The starting design is a 63-residue minibinder with three helices and an arginine-rich tail. It has no convincing predicted placement on its target, the VWFD domain of Caenorhabditis elegans vitellogenin-3. All structures and outcomes here are computed, and none has been confirmed by experiment.

Target: ATCKVGQSEVSTFDNVIYRAPLTTCYSLVAKDCSEQPRFAVLAKKINKNSEELLVKVVRREEEIVVKKSDDKFLVKVDEKKVNPTELEQYNIEILGDNLIVIRLPHGEVRFDGYTVKTNMPSVASQNQLCGLCGNNDGERDNEFMTADNYETEDVEEFHRSYLLKNEECE

Starting design: RRRRRRLTRREQRRLARRFFARARRQNRNGRLTRASLALGLLSMQQAGVDVDVVVAAFEELRR

A model of the two together, with the target as the first chain:
């Protein structure tokens, strides 16, 4: 199953499409919400006027931050810049100059600078995912579970619950 | 009704204490990383735990 998140639109793992404008604050795209989380994917706009995103992928081993700048991917692992020749040791691959792929325990993240795609097999992730991408349970009617674990019919409430506000962003 | 409900201060403290007790064990076992700490902190933020509760729980468990 694939979730797609752009600067203003989400298509969930269960193919529910809704409007969720990203801000310069990180939003939780998808996370392992089990008792011992293995990964999280977050995204934000680089700035208020940009359609380009900054993506953070957190695995247990390291935090990976990626953006596209001047037609190249800039990658930081644990806040240190990583050269393209070093990416393979972190299970990161750049395909055709236009796509970066970051491995997850049971899936991957694909990013082209504007849309982050999270690929997760249904079997490995059933009922334990949370975030803007939903829970990947194969049902469309249970998608809007807020970050604090209640179901809502209000997509704006759902969307806002995954926004990580702080004083340095908006 | 399906309204969002805030955790009580008591519930927040319990969550924060459990997190830091687990982190302390992971640290003693050499398994704590910045990334795994970030995953746990993110979970508390998502649950609505106030920052002052997180800080207080951290200081309570420090020596």

## Step 1

The binder receives A to S at position 38, L to I at 42 and S to E at 43, all in helix 2, and V to R at 55 in helix 3. The original residues have no reliable contacts to describe.

The variant is predicted to bind slightly more tightly and becomes the running best. S38 rests on target V58 and hydrogen-bonds to target E63, while I42 meets target L28, K31 and L42. E43 and R55 form salt bridges with target K31 and E167, respectively. Complementary charges around a hydrophobic contact may help settle the binder.

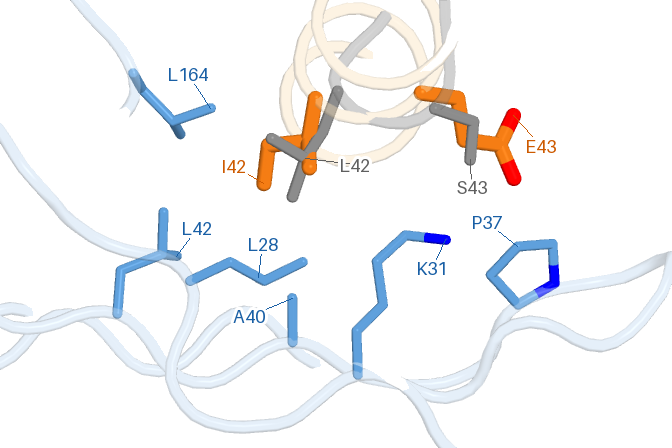
Mutations at positions 42 (L to I) and 43 (S to E) near target L28, K31 and L42, with old side chains gray, new ones orange and target residues blue. Dashes in these pictures mark polar contacts in a single prediction; some don't hold up in repeat predictions, and the text doesn't count them.

## Step 2

Next come R to V at position 34, L to M at 39 and D to E at 52. R34 touches target E63, D78 and E79, forming a salt bridge with the last. L39 lies against target P37 and V58, and D52 has no lasting contact.

Predicted binding strengthens greatly, and these mutations carry forward. M39 keeps the leucine's partners and adds target F39 and A40. V34 stays beside target E63 and D78, and E52 remains free. Flexible methionine may fill the hydrophobic patch better, though its effect is not isolated.

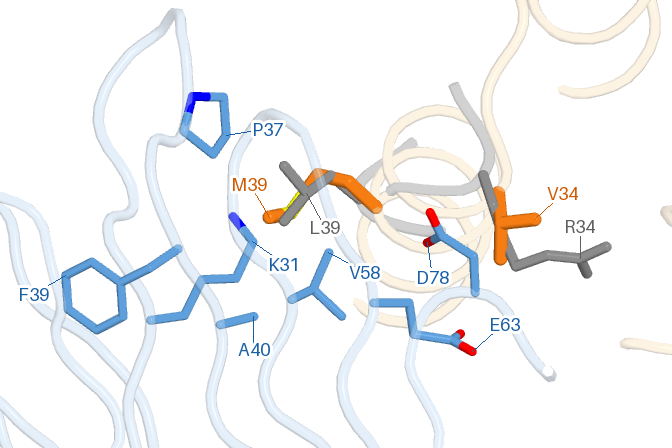
L to M at position 39 and R to V at 34, with target P37, F39, A40, V58 and E63.

## Step 3

This step makes Q to L at position 26, L to I at 41 and V to A at 51. Of the old residues, only V51 steadily touches the target, at N166.

The design is predicted to bind more tightly and takes over as the running best. A51 still meets target N166, the other two remain off the interface, and binder R3 loses a salt bridge to target E157. These contacts do not explain the gain.

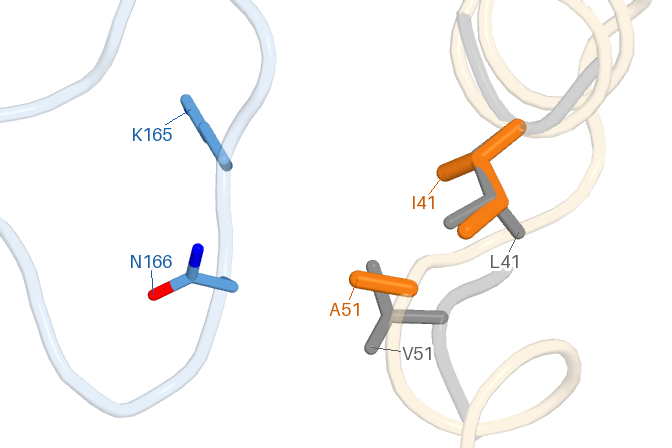
V to A at position 51 and L to I at 41, with target K165 and N166.

## Step 4

The mutations are V to Y at position 34, E to Q at 43 and A to G at 51. V34 now touches target E63, D78 and E79. E43 pairs with target K31 and touches target P37, and A51 meets target N166.

Predicted binding is about the same, so the running best stands. Y34 lies on target D78 and E79, and Q43 lacks the salt bridge. G51 forms a backbone hydrogen bond with target K165, which, with new tail contacts, may offset that loss.

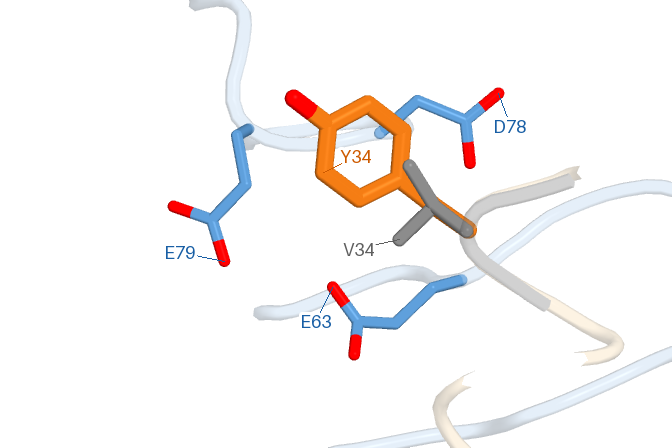
V to Y at position 34, beside target E63, D78 and E79.

## Step 5

Here R to Y at position 2 joins V to K at 34 and I to Q at 42. R2 has no regular partner, V34 sits by the target's acidic cluster, and I42 presses on target K31 and L42.

The variant is predicted to bind far more weakly and is dropped. Its placement becomes too uncertain to assign contacts. Polar glutamine may suit the hydrophobic site poorly, but the other mutations could contribute.

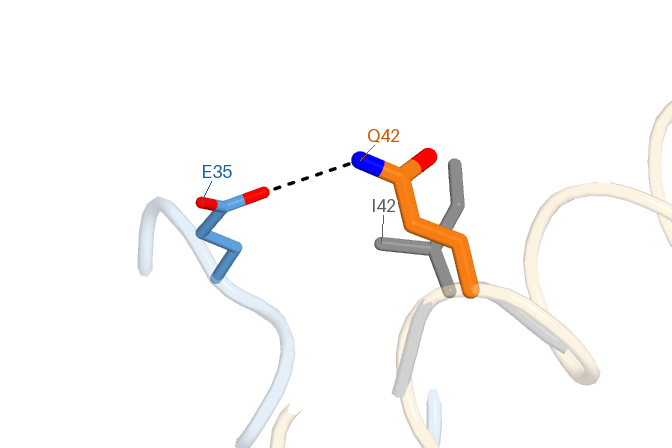
I to Q at position 42, with target E35 and the old binder overlaid on the new pose.

## Step 6

The tail takes R to N at position 3 and R to S at 5, while helix 2 takes A to R at 35. R3 grazes target D148, N149 and Y150, R5 is free, and A35 nestles against target E61 and E62.

Together these are predicted to weaken binding sharply, and none is kept. No reliable pose remains. Arginine looks attractive beside glutamates, yet may be too large for the alanine's space. Losing positive charge from the tail could also matter.

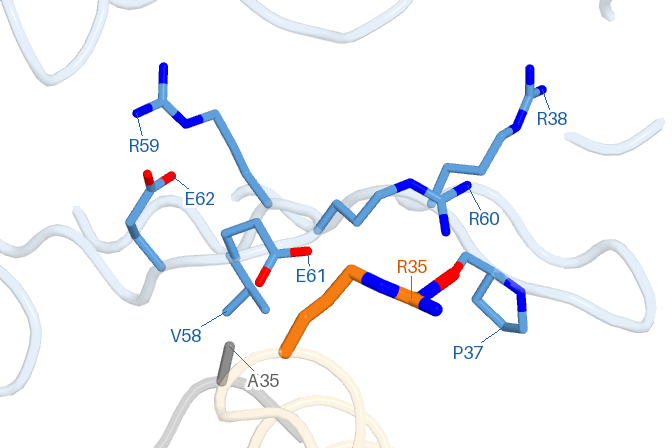
A to R at position 35, with target V58, R59, R60, E61 and E62.

## Step 7

Helix 2 receives V to N at position 34, I to M at 42 and Q to Y at 45. V34 borders the acidic cluster, and I42 meets target K31 and L42. Q45 touches target L164 and hydrogen-bonds to the backbone of target K165.

Much weaker binding is predicted, leaving the running best in place. The binder again lacks a dependable placement. Reshaping neighbouring positions 42 and 45 may spoil the fit, though no single mutation can be blamed.

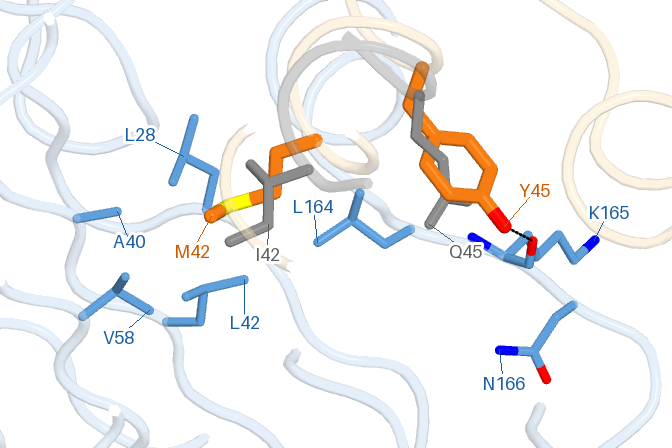
I to M at position 42 and Q to Y at 45, with target L28, L42, L164 and K165.

## Step 8

Starting residues return through V to R at position 34, E to S at 43 and R to V at 55. V34 touches the acidic cluster, E43 pairs with target K31, and R55 only brushes target E167.

The prediction hardly moves, and the running best is retained. R34 touches target D78 and E79, S43 hydrogen-bonds to target K31, and V55 has no steady partner. Charge at 43 and 55 thus seems dispensable, although a new salt bridge from binder R1 to target E157 may compensate.

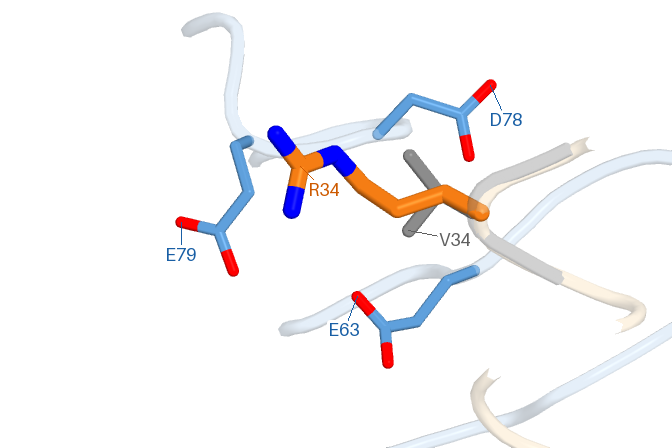
V to R at position 34, beside target E63, D78 and E79.

## Step 9

This step combines R to E at position 2, L to I at 15, V to I at 54 and F to L at 58. None of the old residues consistently reaches the target.

The variant is predicted to bind about as tightly and is not adopted. The new residues also stay clear of the target, which probably explains the tolerance.

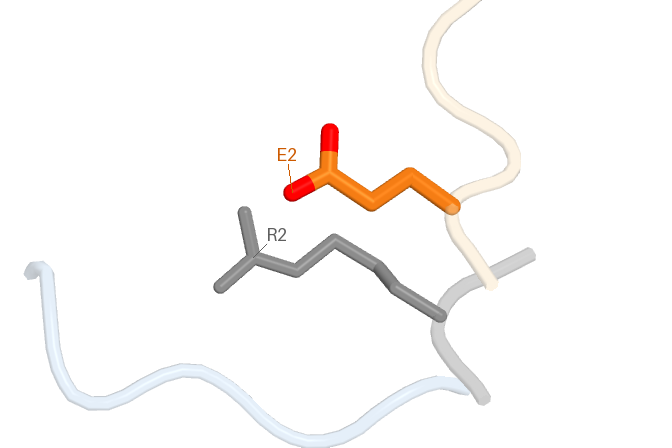
R to E at position 2, with the old binder overlaid on the new pose and no target residue near enough to draw.

## Step 10

The mutations are T to S at position 8, I to L at 42 and R to V at 55. T8 is free, I42 touches target K31 and L42, and R55 skims target E167.

Predicted binding is essentially unchanged, as is the running best. The new leucine keeps the isoleucine's partners and adds target L164, while binder Q45 loses its contacts there. S8 and V55 have no steady partners. Either branched hydrophobic residue appears to fit position 42.

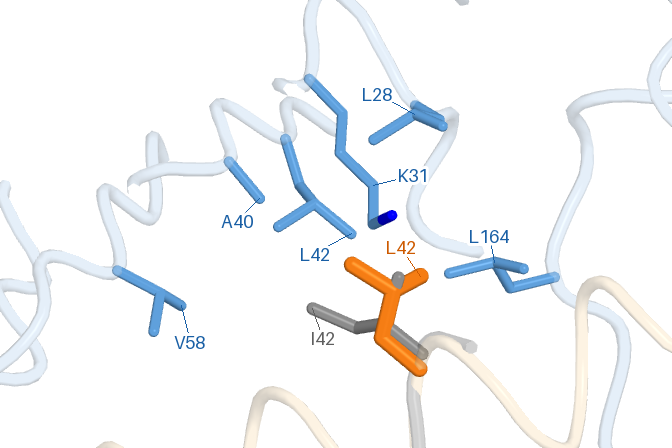
I to L at position 42, with target L28, K31, L42 and L164.

## Step 11

Now come R to S at position 18, A to F at 47 and L to A at 61. All three old residues lack stable target contacts.

The combination is predicted to strengthen binding and becomes the running best. F47 lightly touches target A147, while S18 and A61 stay off the interface. So faint a contact does not clearly account for the gain.

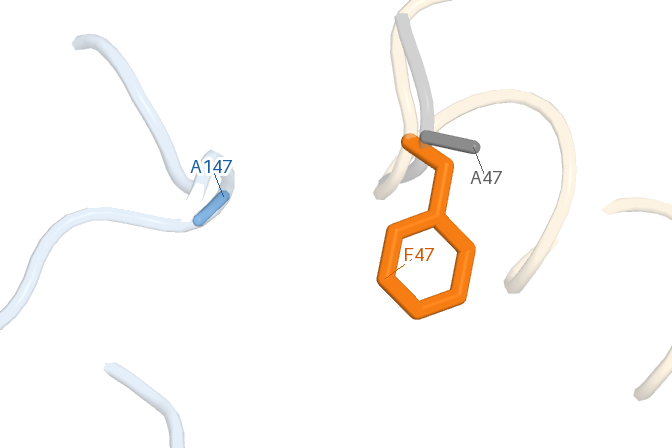
A to F at position 47, with target A147.

## Step 12

This step makes R to P at position 6, N to E at 29 and R to A at 62. None of these positions regularly touches the target.

No real change in binding is predicted, and the mutations are set aside. The replacements find no partners either, suggesting tolerant positions.

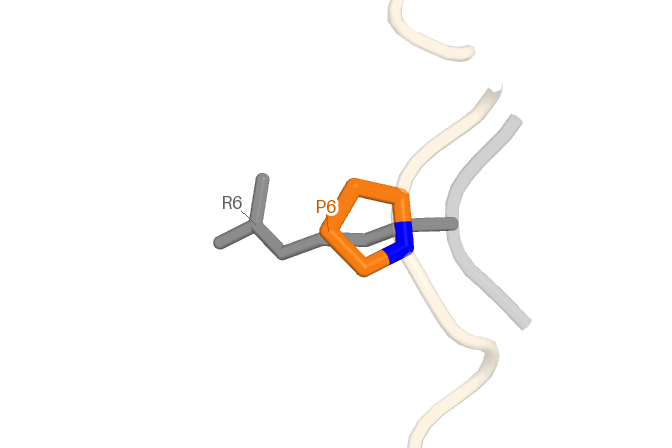
R to P at position 6, with no target residue close enough to show.

## Step 13

Here the mutations are R to H at position 4, A to H at 51 and E to Y at 52. R4 hydrogen-bonds to the backbone of target A147 and D148, A51 touches target N166, and E52 grazes target E167.

Predicted binding stays about level, so the running best holds. H4 merely brushes target Y150, H51 meets target K165 and N166, and Y52 rests on target E167. Added packing in helix 3 may balance the lost tail bonds.

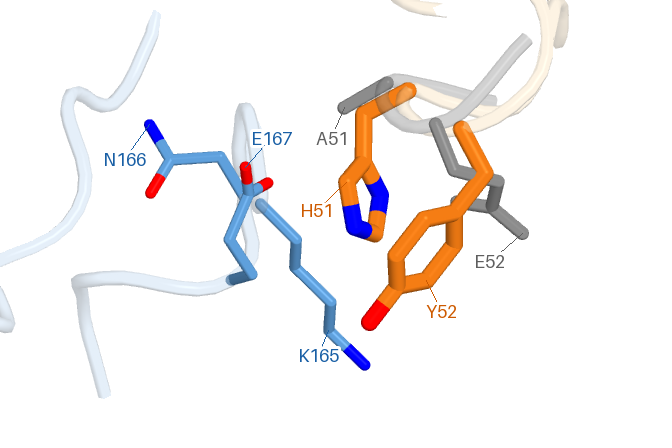
A to H at position 51 and E to Y at 52, with target K165, N166 and E167.

## Step 14

The binder takes R to H at position 2, R to K at 4 and A to S at 51. R2 skims target N149, R4 holds the backbone of target A147 and D148, and A51 meets target N166.

This variant is predicted to bind more weakly and is discarded. H2 and K4 touch target Y150, and S51 stays on target N166. K4 hydrogen-bonds to the backbone of target D148 but not A147. Since step 13 tolerates losing R4's bonds, the contacts offer no clear cause.

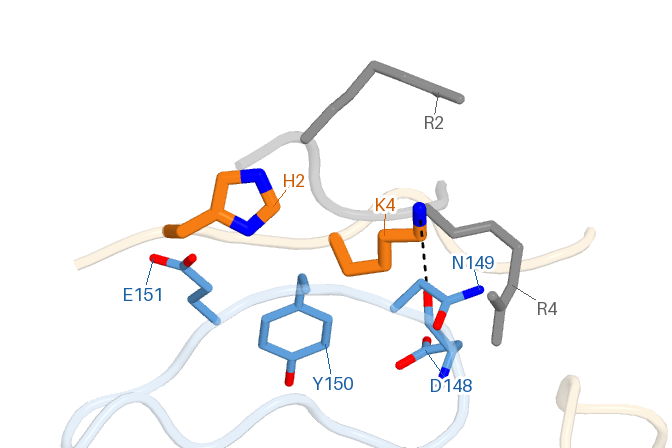
R to K at position 4 and R to H at 2, with target D148, N149 and Y150 and the old binder overlaid on the new pose.

## The design and its interface

The overall best carries the mutations of steps 1, 2, 3 and 11. It has a confidently modelled interface and is predicted to bind far more tightly than the start.

Final design: RRRRRRLTRREQRRLARSFFARARRLNRNGRLTVASLSMGIIEMQQFGVDAEVVRAAFEEARR

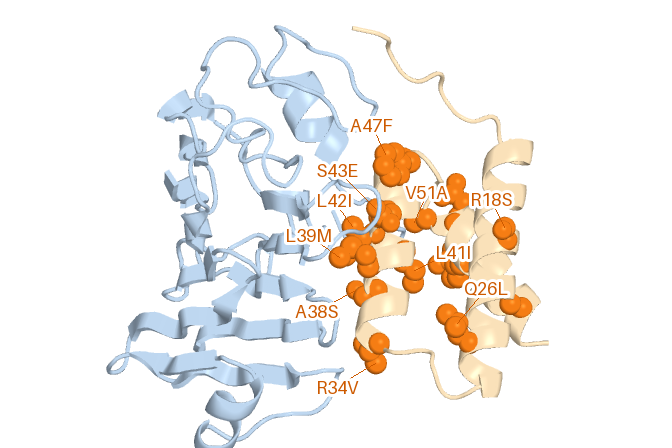
The final complex, with the target pale blue, the binder pale orange and side chains that differ from the start as orange spheres.

The predictions favor an interface carried by helix 2, with methionine at 39 on target P37, F39, A40 and V58, and isoleucine or leucine at 42 against target L42. Around these sit a small residue at 35 and hydrogen-bonding side chains: S38 to target E63, E43 and Q46 to target K31, and Q45 to the backbone of target K165. At the edges, binder R3 and R4 engage the target loop around D148, and R55 pairs with target E167. Position 34 accepts valine, tyrosine or arginine.

The predictions disfavor combinations containing arginine at 35, glutamine or methionine at 42, or tyrosine at 45, although none of these is tested alone.